# Reading a minibinder interface, mutant by mutant

The target is a SirA family protein from Desulfovibrionaceae.

Target sequence: MDRVDMRSSITCLAILQIEAIMQKLPYGDCIEILCDDETLIEELRHIRNDFSYEQIHCKTQGDQSGIAFILRKQQPLKEFTMSDIDLSTVQVSSTADARGSACPGPLLEAKKGIGKVKVGEVLEIYSNDSGTRTDIPAWAKKVGHEYMGMLSADGYDKHFVRRKK

Starting binder sequence: SIERLRRAFELVLELIDEPEEISEEKVRRYFRYVRRFYDYFVRELEEGEVSPEYLRLILEFLERILKRMIERFPSEEAEELYRELRRRRRQ

Every structure and binding effect described here is predicted by computation, not measured.

## 1. E20D/K26A/F37Y

Q: In the binder, Glu20 makes no lasting target contact, Lys26 rests against the target's Asp50, and Phe37 covers its Ile10, Cys12 and Leu13. Is E20D/K26A/F37Y worth synthesizing for tighter binding?

A: No, it is predicted to bind far worse than the starting design, and no reliable complex emerges. Tyrosine may push a hydroxyl into a nonpolar patch, and alanine may fall short of Asp50, but the effects cannot be separated.

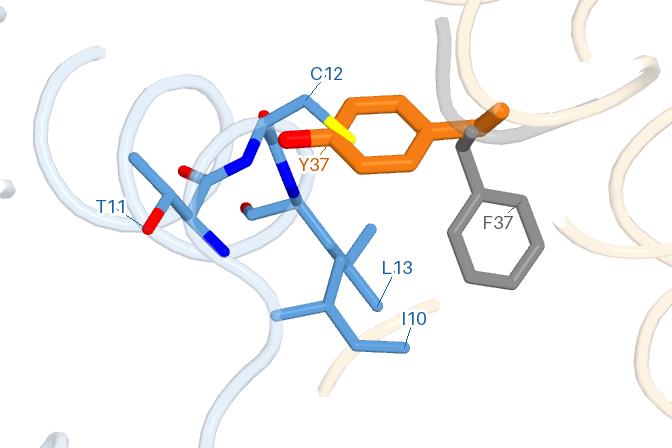
F37Y overlaid on the earlier pose near target Ile10, Cys12 and Leu13, with the old side chain gray, the new one orange and target residues blue. Each close-up shows one of several predicted models, with close polar atoms joined by dashes; the description keeps to bonds found in a majority of the models.

## 2. F37M

Q: F37M alone replaces the binder's ring over target Ile10, Cys12 and Leu13 with a flexible chain. How would you characterise the outcome?

A: Predicted binding is severely impaired. Met37 keeps Cys12 and Leu13 but loses Ile10, which suggests that, in this setting, it covers the patch less fully.

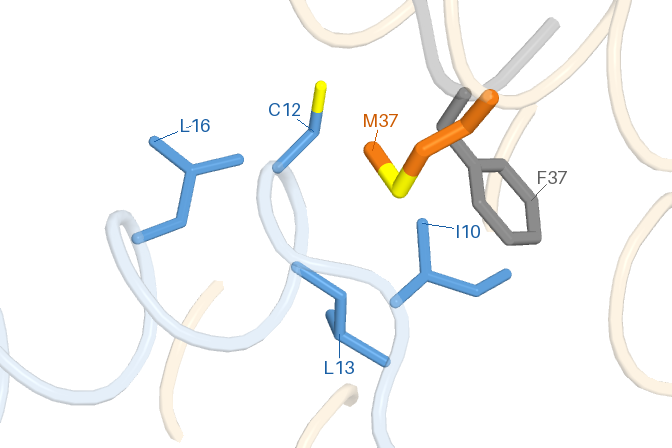
F37M with target Ile10, Cys12, Leu13 and Leu16.

## 3. Y33F/R36S/Y40R

Q: Binder Tyr33 lies against target Cys12, Ile15 and Leu16 and hydrogen-bonds to Glu43. Binder Arg36 meets Cys12 and forms a salt bridge with Glu43, while binder Tyr40 touches Ile10. What do we expect from Y33F/R36S/Y40R?

A: Probably greatly diminished binding, with no dependable placement on the target. Both partners of Glu43 lose their bonding groups and a charge arrives beside nonpolar Ile10. Any of these could contribute.

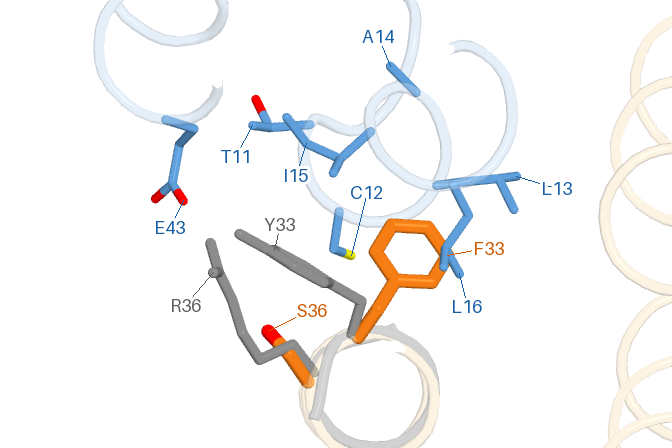
Y33F and R36S overlaid on the earlier pose near target Cys12, Ile15, Leu16 and Glu43.

## 4. L15K/R36L/F37L

Q: Binder Leu15 sits against target Glu19 and Ala20, binder Arg36 pairs with Glu43, and binder Phe37 covers the Ile10 patch. Would L15K/R36L/F37L be worth making?

A: No, predicted binding is much weaker, and the arrangement of the complex is uncertain. Lysine might seem to suit the target's Glu19, but it replaces a hydrophobic contact. The other mutations remove a salt bridge and a ring, so the cause may be shared.

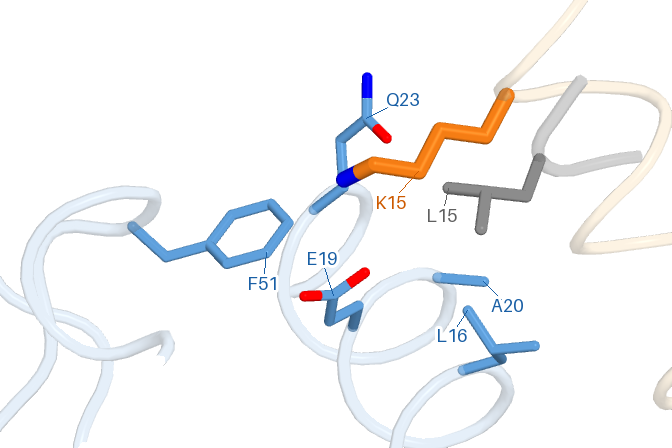
L15K with target Leu16, Glu19, Ala20 and Gln23.

## 5. A8L/L15S/E18D

Q: On the binder's first helix, Ala8 meets target Leu13 and Gln17, Leu15 meets Glu19 and Ala20, and Glu18 grazes Gln23. How would you describe binding after A8L/L15S/E18D?

A: It is predicted to be impaired. Leu8 and Asp18 keep their predecessors' partners. Ser15 retains Ala20 and hydrogen-bonds to Gln23 but loses Glu19. Elsewhere in the binder, Glu21 reaches target Gln23 and Val34 reaches Leu16, while Arg4 loses its bond to the target's Arg7 backbone. The new contacts apparently do not repay the lost ones.

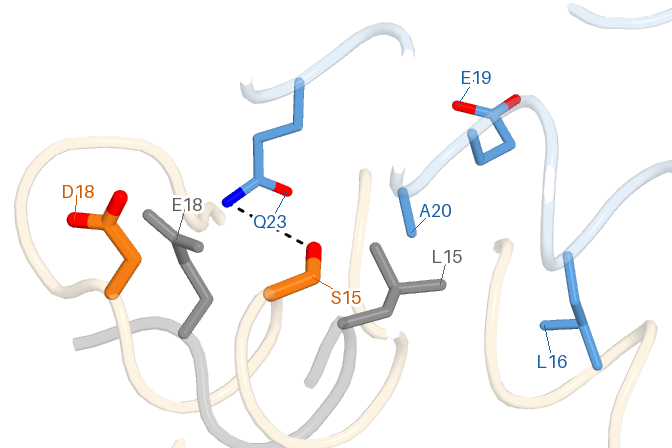
L15S and E18D with target Glu19, Ala20 and Gln23.

## 6. R4K/F41Y/F73R

Q: Binder Arg4 hydrogen-bonds to target Ser9 and to the backbone of Asp5 and Arg7. Binder Phe41 and Phe73 have no regular target partners. What is the expected outcome of R4K/F41Y/F73R?

A: Probably far weaker binding, with no trustworthy complex. Lysine keeps the charge but lacks arginine's broad fan of hydrogen-bond donors. That could matter here, as could changing either phenylalanine.

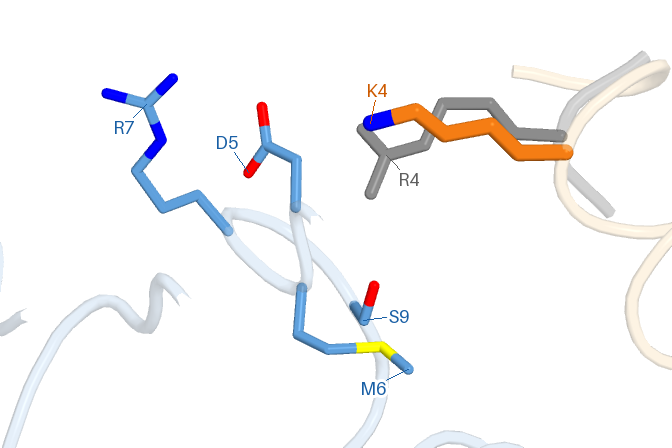
R4K overlaid on the earlier pose near target Asp5, Arg7 and Ser9.

## 7. E25R

Q: Glu25, on the binder's second helix, has no persistent contact with the target. Is E25R worth synthesizing?

A: Yes, likely so: predicted binding improves. Arg25 only brushes the target's Glu79, so direct contact explains little. Reversing the charge near acidic Glu79 and Asp50 may ease repulsion. E25R is carried forward in what is now the best design so far.

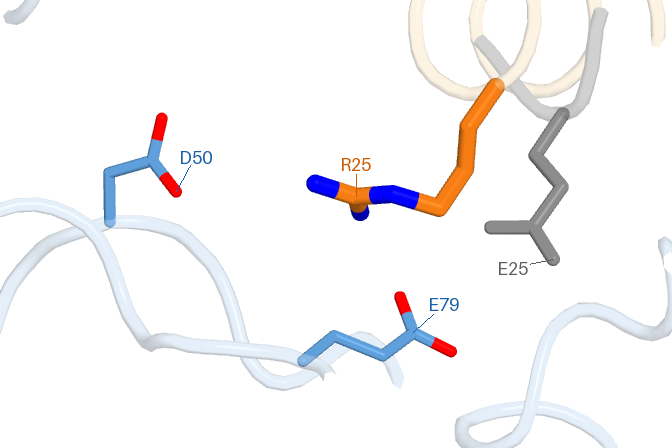
E25R with target Asp50 and Glu79.

## 8. F73R

Q: Binder Phe73 lies in a loop clear of the target. How would you characterise F73R on its own?

A: Predicted binding is essentially unchanged, and the mutation is not kept. Arg73 also stays clear of the target. This points toward R4K or F41Y as the trouble in mutant 6, although that mutant lacked E25R.

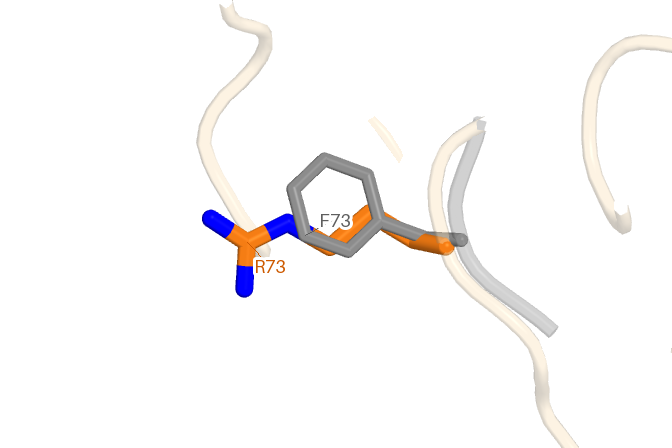
F73R, with no target residue near enough to draw.

## 9. V12L

Q: Val12, on the binder's first helix, nestles against the target's Leu16. What should we expect from V12L?

A: Probably a large loss of binding, and no convincing complex is found. Both side chains are hydrophobic, so shape is the likely issue: the longer leucine may crowd a space that valine already fills.

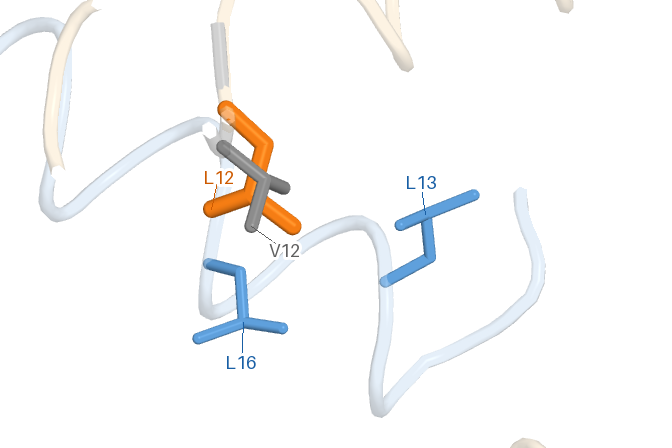
V12L overlaid on the earlier pose near target Leu13 and Leu16.

## 10. L11I/E18R/Y30H

Q: Binder Leu11 contacts target Gln17 and Ala20, binder Glu18 skims Gln23 and Lys24, and binder Tyr30 leans on Leu16 and Glu19. Is L11I/E18R/Y30H a candidate for tighter binding?

A: No, it is predicted to bind far worse, without a settled position. Histidine offers the target's Leu16 a smaller, more polar ring, isoleucine branches closer to the backbone, and arginine brings like charge toward Lys24. None is tested alone.

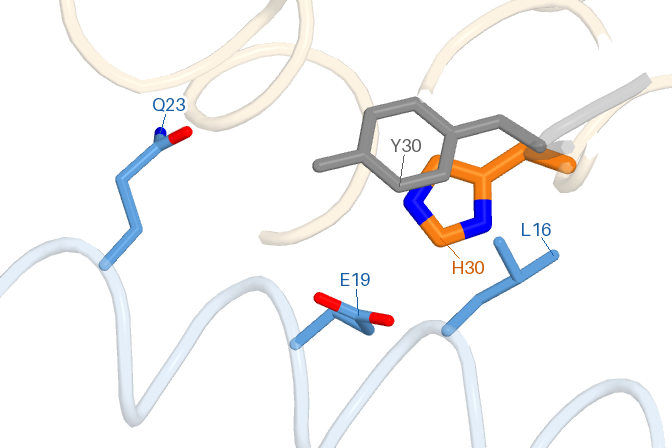
Y30H overlaid on the earlier pose near target Leu16, Glu19 and Gln23.

## 11. E14R/Y33D/F37M

Q: Binder Glu14 forms a salt bridge with target Lys24, binder Tyr33 touches Cys12, Ile15, Leu16 and Ile47, and binder Phe37 covers the Ile10 patch. How would you sum up E14R/Y33D/F37M?

A: Predicted binding is badly impaired, and the complex cannot be modelled reliably. Arg14 would face another positive charge, and Asp33 would put a carboxylate among nonpolar groups. Both are plausible costs, alongside whatever Met37 contributes.

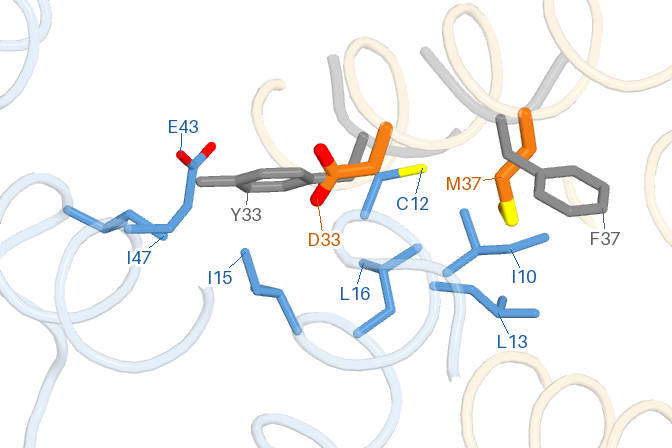
Y33D and F37M overlaid on the earlier pose near target Ile10, Cys12, Leu13, Ile15, Leu16 and Ile47.

## 12. R25Y/Y30W/R32V

Q: Binder Arg25 brushes target Glu79, binder Tyr30 meets Leu16 and Glu19, and binder Arg32 has no lasting partner on the target. What is expected of R25Y/Y30W/R32V?

A: Probably unchanged binding, so it is not adopted. Tyr25 and Val32 do not engage the target, and Trp30 keeps only Leu16. Binder Leu11, Val12 and Leu15 gain target Ile21, Gln17 and Gln23, respectively, while binder Phe37 loses Leu13. Gains and losses may cancel. Perhaps removing the acid at binder position 25 matters more than adding arginine.

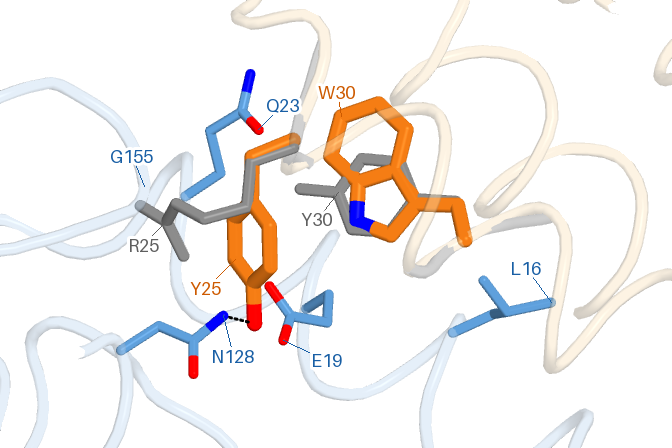
R25Y and Y30W near target Leu16, Glu19 and Gln23, with the old binder overlaid on the new pose.

## 13. R36K

Q: Binder Arg36 touches target Cys12 and pairs with Glu43. Does R36K merit synthesis for tighter binding?

A: Probably not; predicted binding looks unchanged, and it is not kept. Lys36 preserves both interactions, and binder Tyr33 now also rests against Glu43. The two long, positive side chains seem interchangeable here.

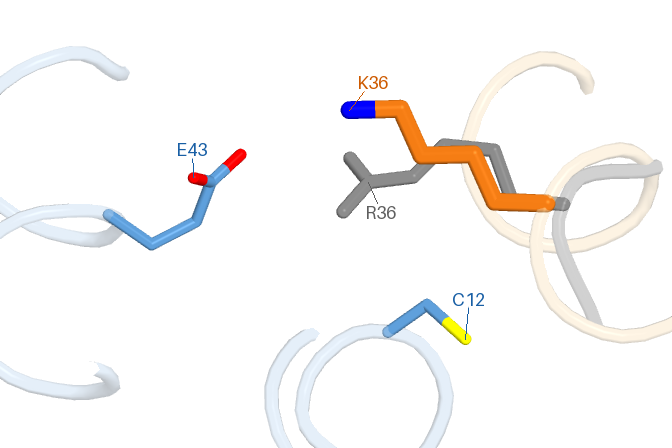
R36K with target Cys12 and Glu43.

## 14. L11M/E18R/F37L

Q: Binder Leu11 meets target Gln17 and Ala20, binder Glu18 skims Gln23 and Lys24, and binder Phe37 spans Ile10, Cys12 and Leu13. How would you characterise L11M/E18R/F37L?

A: Predicted binding is impaired. Met11 trades Ala20 for Ile21, Arg18 and Leu37 keep the same partners, and binder Phe41 gains Ile10. These contacts do not explain the decline, though a looser fit or repulsion from the target's Lys24 might.

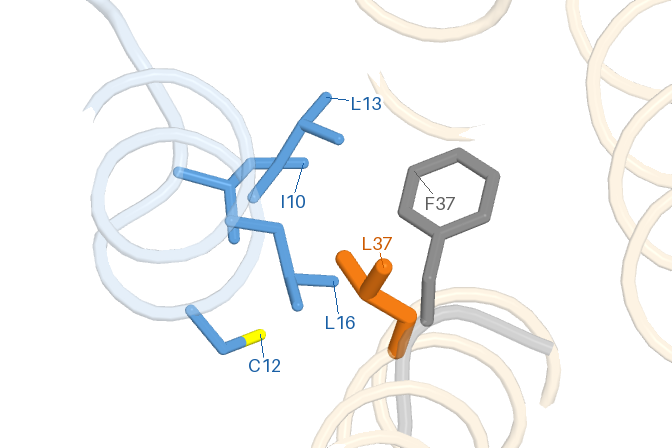
F37L with target Ile10, Cys12, Leu13 and Leu16.

## 15. L11K/L15V/K26R

Q: Binder Leu11 lies against target Gln17 and Ala20, binder Leu15 against Leu16, Glu19 and Ala20, and binder Lys26 just reaches Asp50. What outcome do we expect for L11K/L15V/K26R?

A: Probably much diminished binding, with no credible placement. Both leucines around the target's Ala20 are replaced, one by a charged chain and one by a shorter one. Lost hydrophobic cover is a reasonable guess, though K26R cannot be excluded.

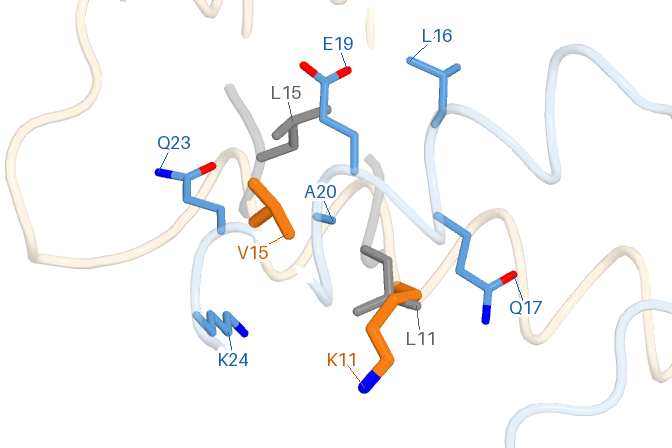
L15V and L11K with target Leu16, Gln17, Glu19, Ala20 and Lys24.

## 16. P19Q/R36E/F37M

Q: Pro19, in a binder loop, makes no sustained target contact. Binder Arg36 meets target Cys12 and pairs with Glu43, and binder Phe37 spans Ile10, Cys12 and Leu13. Is P19Q/R36E/F37M worth synthesizing?

A: Yes, it is predicted to bind better, and all three mutations join E25R in the best design so far. Gln19 lightly contacts the target's Gln23, while Glu36 gives up the salt bridge and only grazes Cys12. Met37 reaches Ile10 as well as Cys12 and Leu13, and binder Phe41 also meets Ile10.

In mutant 2, methionine missed Ile10 and predicted binding fell sharply, so its fit apparently depends on its surroundings. Better cover of Ile10 may help, but mutant 14 had similar contacts and fared worse. No single mutation can take the credit.

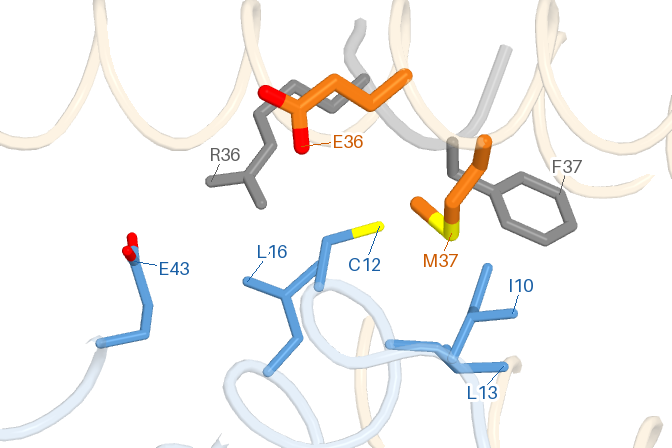
F37M and R36E with target Ile10, Cys12, Leu13 and Glu43.

## 17. E18N/R25E/Y33R

Q: Binder Glu18 skims target Gln23 and Lys24, and binder Arg25 now forms a salt bridge with Asp50. Binder Tyr33 lies against Cys12, Ile15 and Leu16 and hydrogen-bonds to Glu43. How would you describe E18N/R25E/Y33R?

A: Predicted binding is severely impaired, with no reliable complex. R25E undoes an earlier gain and returns an acid near Asp50, while Y33R puts charge on a nonpolar surface. Both likely contribute, and the share of E18N is unknown.

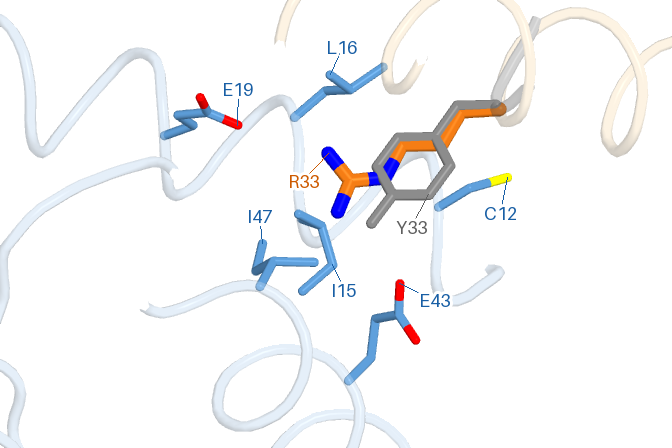
Y33R overlaid on the earlier pose near target Cys12, Ile15, Leu16 and Glu43.

## What this target wants from a binder

The best design overall is mutant 16, carrying P19Q/E25R/R36E/F37M. Its interface is modelled with confidence, and it is predicted to bind far better than the start.

Final binder sequence: SIERLRRAFELVLELIDEQEEISERKVRRYFRYVREMYDYFVRELEEGEVSPEYLRLILEFLERILKRMIERFPSEEAEELYRELRRRRRQ

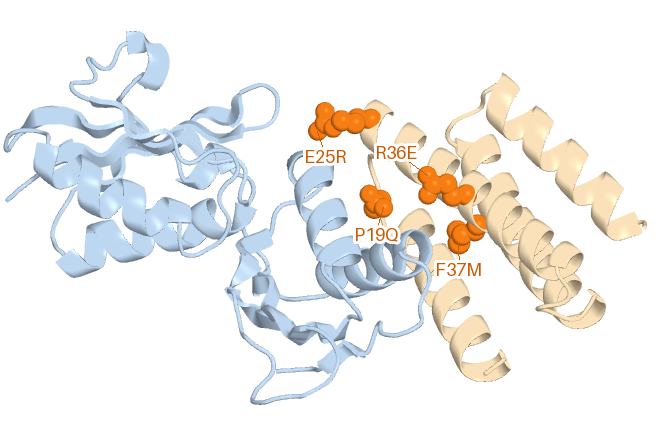
The final complex, with the target pale blue, the binder pale orange and the side chains that differ from the start as orange spheres.

The predictions favor close hydrophobic cover of the target's Ile10, Cys12, Leu13, Ile15, Leu16 and Ala20. The binder's first helix supplies Ala8, Phe9, Val12 and Leu15, and its second supplies Tyr30, Tyr33, Met37, Tyr40 and Phe41. Binder position 12 favors compact valine over leucine, position 30 seems to accept a large aromatic ring, and position 37 suits phenylalanine or, in the right company, methionine.

Around this patch, the predictions favor complementary polar groups. Binder Arg25, Lys26 and Arg29 face the target's acidic Glu19 and Asp50, and binder Glu14 pairs with Lys24. Binder Arg4 hydrogen-bonds to the target's Asp5 backbone, and binder Tyr30 and Tyr33 to Glu19 and Glu43, respectively. The salt bridge from binder position 36 appears dispensable.

The predictions argue against extra bulk at binder position 12 and an acid at 25. They also discourage charge at 11, 15 or 33 and shorter side chains at 15, although that evidence comes only from combined mutations.